The starting design is an antibody Fv that sits across several loops and a neighbouring helix of its target, a bacterial thioredoxin family protein. All structures and outcomes here are computed predictions, with no binding measurements behind them.

Target: MNKNKLRIELLLASPPTGKCQKLLNMVESIKDEVDRDVKLDVYFAGSSNTKTPSEGYKKAVRSKRIRIPASFVNGEKFSEKKIPKKEDFINKISQY

Starting design: VH: EVQLQQSGPDLVKPGASVKISCKTSGYIFTDDDLHWVKQSHGKSLEWIGGIDPEDGETSYNQKFKDKATMTVDKSSSTGYMELRSLTSEDSAVYYCTRRYYDIDKGKQIDYWGQGTLVTVSS VL: DIQMTQTTSSLSASLGDRVTITCSASQGIKKSLNWYQQKPDGTVKLLIYYASTLQSGVPSRFSGSGSGTDYSLTISNLEPEDIATYYCQQNYDDPDTFGGGTKLEIK

Residues are numbered sequentially along each chain, not by an antibody scheme. In CDR-H2, heavy-chain Asp52, Glu54, Asp55 and Glu57 face a basic patch formed by target Arg67, Lys81 and Lys82, while heavy-chain Tyr101 of CDR-H3 rests against target Ala13 and Ile68. The light chain covers the target loop from Pro15 to Gly18 and continues along the helix to Glu28.

## Variant 1

Light-chain Y50F and D93E alter a tyrosine lying against target Pro15 and Pro16 and an aspartate that grazes target Lys22. The pair is predicted to be damaging, so the starting design remains the current lead. The variant cannot be placed reliably on the target, leaving no contacts to explain the loss.

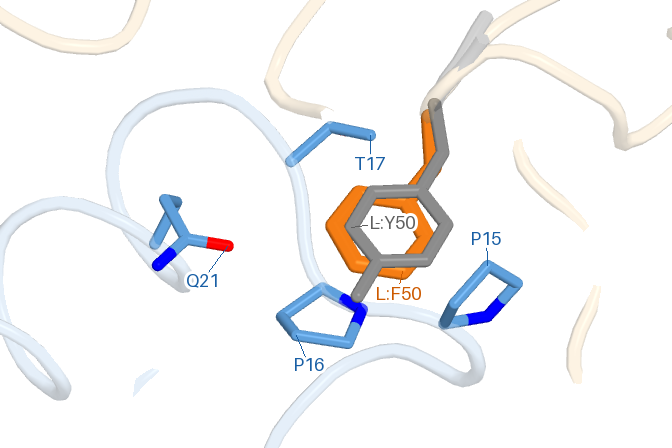
Light-chain Y50F near target Pro15 and Pro16, with the old side chain gray, the new one orange and target residues blue. Dashes in these pictures mark polar contacts in a single prediction; some don't hold up in repeat predictions, and the text doesn't count them.

## Variant 2

Heavy-chain I103K replaces an isoleucine touching target Ile68, and light-chain D93G removes the aspartate near target Lys22. This variant is predicted to bind worse, and its position is uncertain. A charge at a hydrophobic contact could be responsible, as could a more flexible CDR-L3.

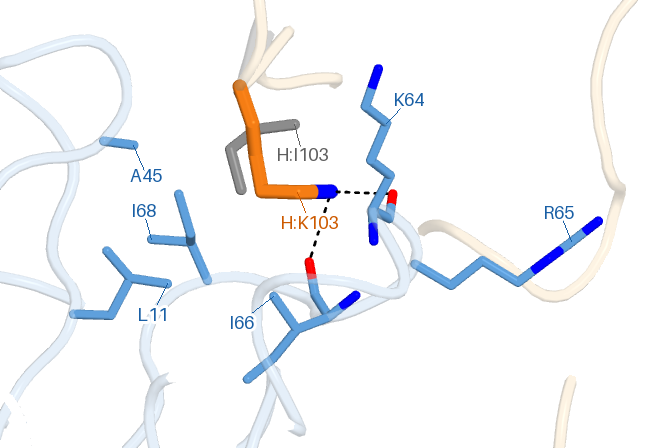
Heavy-chain I103K with target Ala45, Arg65 and Ile68.

## Variant 3

Heavy-chain G106Q and I109K change a glycine that brushes target Ser14 and Ala45 and an isoleucine with no steady target contact. Together they are predicted to be advantageous, and both enter the current lead.

Heavy-chain Gln106 hydrogen-bonds to target Ser47 and the Ala45 backbone and lies against Gly46, while heavy-chain Lys109 finds no lasting partner. Heavy-chain Tyr101 also gains a bond to the target Ser14 backbone. The glutamine's long, polar side chain plausibly helps by reaching a loop that glycine could not, although its effect is not isolated.

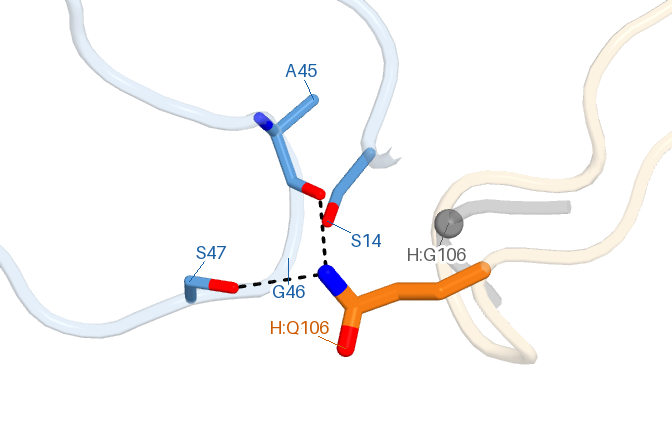
Heavy-chain G106Q beside target Ala45, Gly46 and Ser47.

## Variant 4

Heavy-chain Q106S shortens that glutamine, and light-chain N91G removes a side chain resting on target Gly18. The result is predicted to bind worse. The binder shifts, both new residues make only glancing contact, and heavy-chain Tyr101 loses its packing against target Ala13. The smaller residues probably lack the reach to steady the interface.

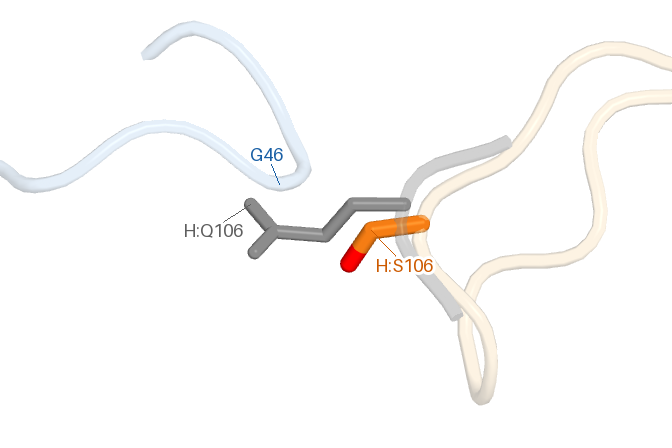
Heavy-chain Q106S near target Gly46, with the old binder laid onto the new pose.

## Variant 5

Heavy-chain D52W replaces an aspartate paired with target Lys81 and Lys82. Heavy-chain Y101W enlarges the tyrosine that touches target Ala13, Ser14 and Ile68 and bonds to the Ser14 and Ala45 backbones. The combination is predicted to be severely damaging. No dependable arrangement emerges, perhaps because salt bridges are lost as bulky rings are added.

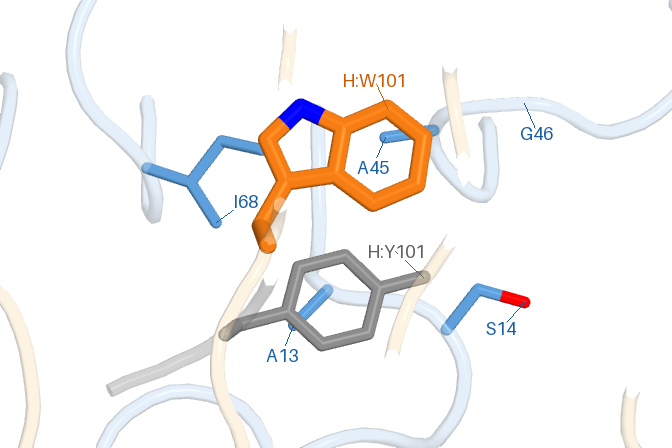
Heavy-chain Y101W among target Ala13, Ser14, Ala45 and Ile68.

## Variant 6

Light-chain Y92E and D93L alter neighbours in CDR-L3. The tyrosine lies on target Gln21 and Asn25, and the aspartate skims Lys22. This variant is predicted to bind much worse and has no clear placement. Losing an aromatic surface against the helix is a reasonable explanation, but the leucine may contribute.

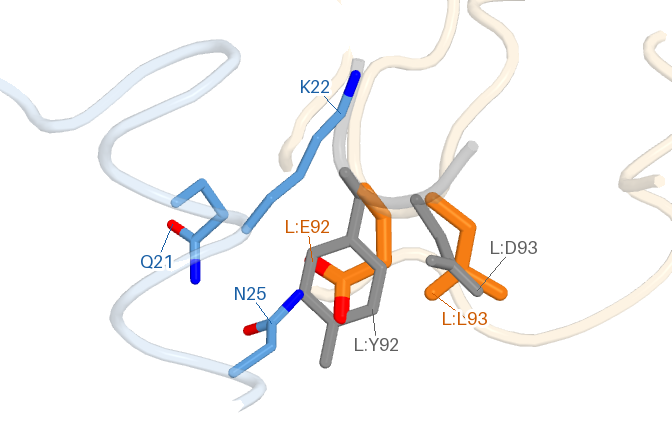
Light-chain Y92E and D93L, laid onto the earlier pose, by target Gln21, Lys22 and Asn25.

## Variant 7

Heavy-chain D104S changes a residue without a steady target partner, and light-chain N91L changes the asparagine on target Gly18. The pair is predicted to bind better, and both mutations join the current lead.

The leucine keeps the Gly18 contact. Elsewhere, heavy-chain Asp32 gains a salt bridge to target Lys19, while the hydrogen bonds to the target Ser14 and Ala45 backbones from heavy-chain Tyr101 and Gln106, respectively, drop out. Leucine may suit the flat surface at a glycine, but these mixed changes do not clearly explain the gain.

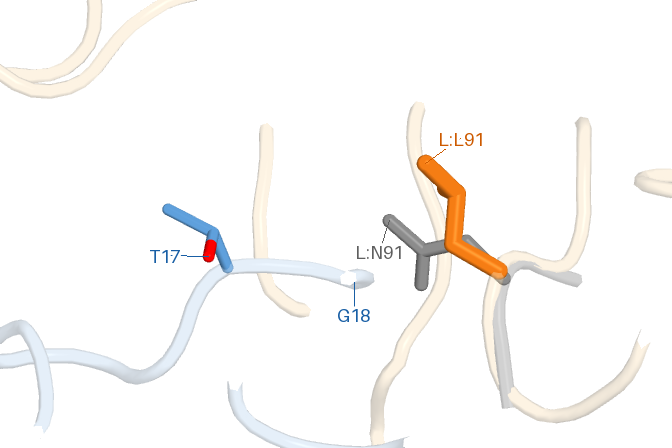
Light-chain N91L beside target Thr17 and Gly18.

## Variant 8

Light-chain S32D, alone, replaces a serine touching target Gln21. It is predicted to be advantageous and is carried into the current lead.

The aspartate hydrogen-bonds to target Thr17 and the Gly18 backbone and still touches Gln21. Heavy-chain Tyr101 also recovers its bonds to the target Ser14 and Ala45 backbones. A carboxylate likely fits because backbone NH groups near the start of a helix often lack partners and welcome a negatively charged acceptor.

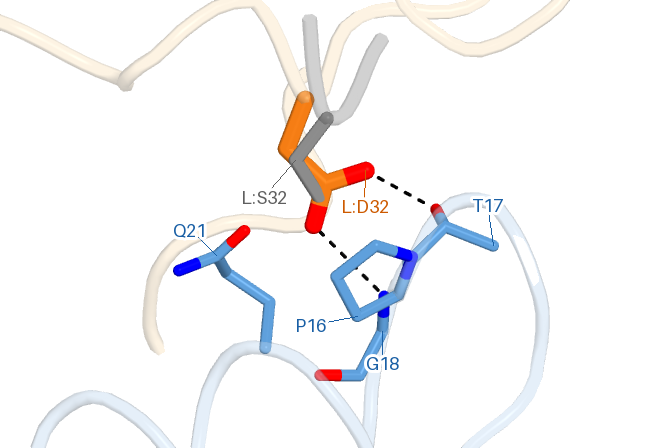
Light-chain S32D with target Thr17, Gly18 and Gln21.

## Variant 9

Light-chain D32N neutralizes that aspartate, while light-chain L91D places an acid where leucine meets target Gly18. The exchange is predicted to be damaging. Light-chain Asp91 takes over the Gly18 backbone bond, and light-chain Asn32 bonds to target Gln21 instead of Thr17. Moving the charge to a nearby position apparently cannot reproduce the earlier geometry.

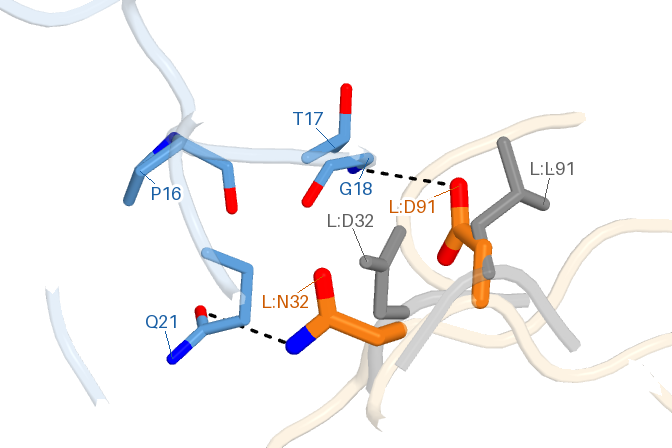
Light-chain D32N and L91D around target Thr17, Gly18 and Gln21.

## Variant 10

Light-chain L91I reshapes the leucine on target Gly18, and light-chain D93N neutralizes the aspartate at the edge of target Lys22. The variant is predicted to bind far worse, with no trustworthy pose to inspect. Branching nearer the backbone or the loss of charge might matter; even conservative mutations can be costly.

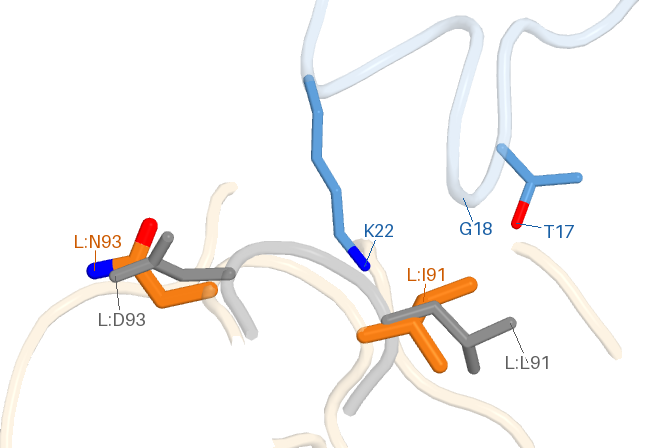
Light-chain L91I and D93N, laid onto the earlier pose, near target Gly18 and Lys22.

## Variant 11

Light-chain D32H puts a ring in place of the aspartate bonded to target Thr17 and Gly18. This is predicted to be highly damaging, and the binder's placement becomes unclear. Histidine, bulkier and without the negative charge, is presumably a poor partner for this loop.

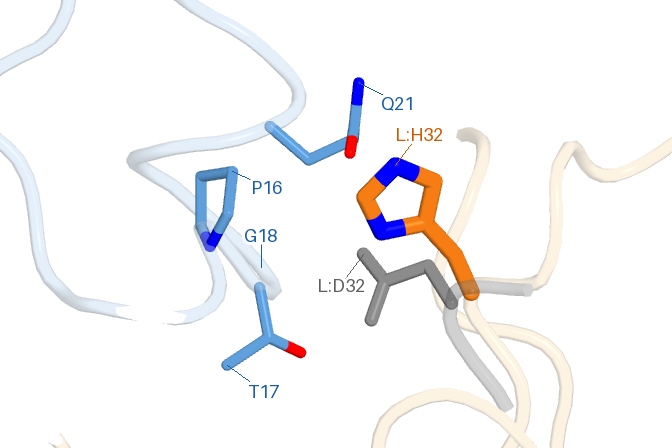
Light-chain D32H, laid onto the earlier pose, by target Thr17 and Gly18.

## Variant 12

Heavy-chain T30N changes a residue whose backbone hydrogen-bonds to target Lys81. The mutation is predicted to be tolerated, with little change, and the current lead stays. The same bond persists, as one would expect of a contact that does not use the side chain.

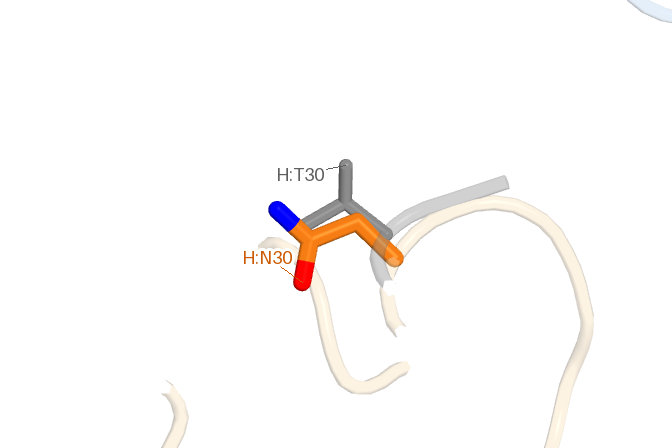
Heavy-chain T30N, with no target residue close enough to be drawn.

## Variant 13

Heavy-chain Y101R replaces the tyrosine against target Ala13 and Ile68, and light-chain Y50F removes the hydroxyl from the ring on target Pro15 and Pro16. Much worse binding is predicted, without a settled pose. Arginine may be unwelcome on a nonpolar spot of a basic target, though Y50F also featured in an earlier loss.

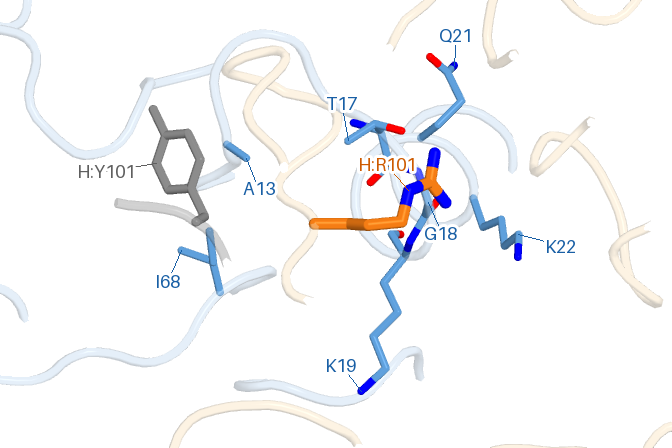
Heavy-chain Y101R, laid onto the earlier pose, with target Ala13, Lys19 and Ile68.

## Variant 14

Heavy-chain D55E lengthens an acid paired with target Lys82, and heavy-chain Y101Q removes the ring touching target Ala13 and Ile68. The pair is predicted to be strongly damaging.

The glutamate keeps its salt bridge, though heavy-chain Asp52 loses its own to Lys82. The glutamine touches only Ala13, without the tyrosine's bonds to the target backbone. That makes Y101Q the likelier cause, although it is not tested alone.

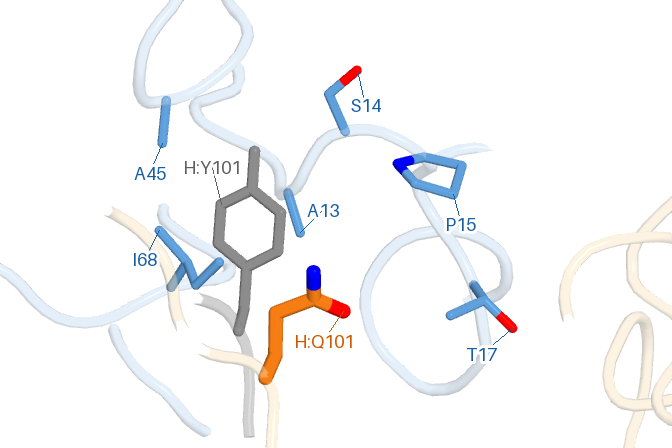
Heavy-chain Y101Q among target Ala13, Ser14, Ala45 and Ile68.

## Variant 15

Light-chain L91R replaces the leucine on target Gly18, and light-chain D96S removes an acid paired with target Lys22. The variant is predicted to bind about equally well and is not adopted.

The binder now sits differently: the arginine meets target Ser14 and Pro15 and hydrogen-bonds with Ser14, while the serine has no steady partner. New contacts may offset the lost ones, so this says little about whether the earlier pose accepts either mutation.

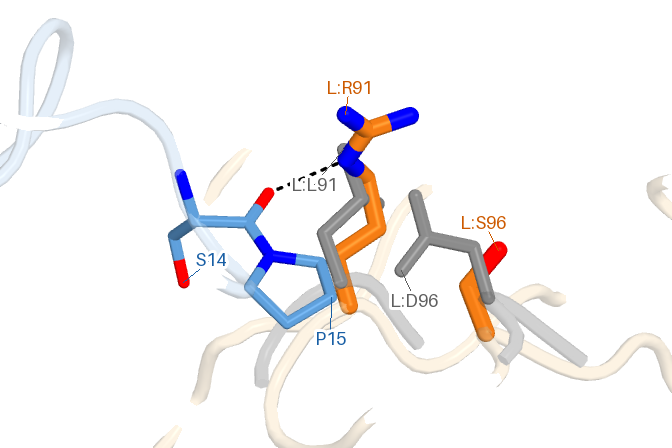
Light-chain L91R and D96S with target Ser14 and Pro15, the old binder laid onto the new pose.

## Variant 16

Light-chain D32G strips away the side chain engaging target Thr17, Gly18 and Gln21. It is predicted to bind far worse. Glycine holds none of these contacts, and heavy-chain Gln106 loses its bond to target Ser47, suggesting that the aspartate steadies more than its immediate surroundings.

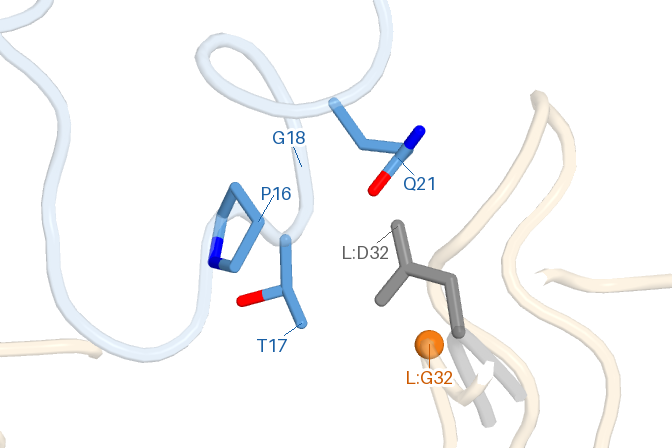
Light-chain D32G opposite target Thr17, Gly18 and Gln21.

## Variant 17

Heavy-chain Y101W now appears alone, replacing the tyrosine that touches target Ala13 and Ile68 and bonds to the Ser14 and Ala45 backbones. The mutation is predicted to be damaging. Tryptophan keeps the packing but makes neither hydrogen bond, which suggests that the site rewards tyrosine's hydroxyl as well as its ring.

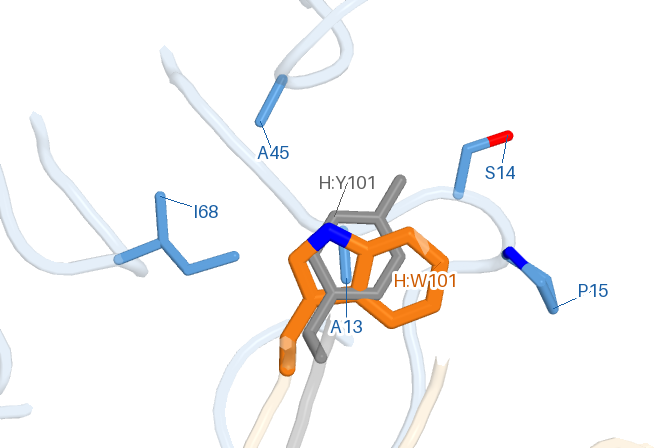
Heavy-chain Y101W beside target Ala13, Ser14, Ala45 and Ile68.

## Variant 18

Heavy-chain E54I and D55P remove acids, the first paired with target Arg67 and Lys81 and the second with Lys82. The pair is predicted to be tolerated, with no real gain, and the current lead stands.

Their salt bridges disappear, though the isoleucine's backbone bonds to Arg67. Heavy-chain Asp33 picks up target Lys81, and heavy-chain Asp52 trades target Lys82 for Arg67. The remaining acids appear to compensate by changing partners.

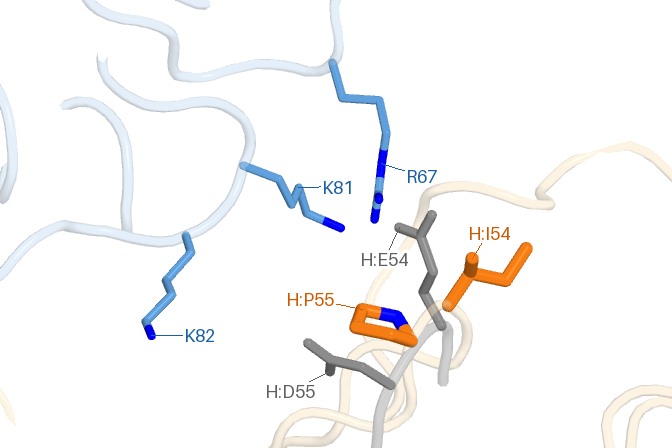
Heavy-chain E54I and D55P facing target Arg67, Lys81 and Lys82.

## The final design and what the target favors

The best design is variant 8, which is predicted to bind far better than the start and has a confidently modelled interface. It carries heavy-chain D104S, G106Q and I109K with light-chain S32D and N91L.

Final design: VH: EVQLQQSGPDLVKPGASVKISCKTSGYIFTDDDLHWVKQSHGKSLEWIGGIDPEDGETSYNQKFKDKATMTVDKSSSTGYMELRSLTSEDSAVYYCTRRYYDISKQKQKDYWGQGTLVTVSS VL: DIQMTQTTSSLSASLGDRVTITCSASQGIKKDLNWYQQKPDGTVKLLIYYASTLQSGVPSRFSGSGSGTDYSLTISNLEPEDIATYYCQQLYDDPDTFGGGTKLEIK

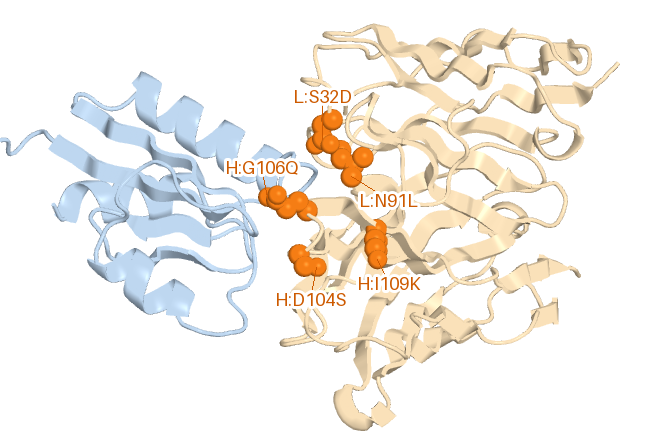
The whole final complex, with the target pale blue, the binder pale orange and side chains that differ from the start as orange spheres.

The predictions favor precise hydrogen bonding to the target's loops. The clearest preferences are aspartate at light-chain 32, against target Thr17 and Gly18, and tyrosine at heavy-chain 101, which combines nonpolar packing with bonds to the target backbone. Glutamine at heavy-chain 106, reaching target Ala45 to Ser47, and leucine at light-chain 91, on target Gly18, are also favored, though only paired mutations support them.

Around this core, the predictions favor keeping light-chain Tyr50 on the target's prolines, light-chain Tyr92 on its helix, and acids opposite its basic residues. Some CDR-H2 acids appear dispensable while others remain, and heavy-chain 30 accepts asparagine. Every variant that changes light-chain Asp93 fares worse, but always alongside another mutation, so its role is unresolved. The changes the predictions most clearly discourage are removing or enlarging the side chain of light-chain Asp32 and replacing heavy-chain Tyr101, even with tryptophan.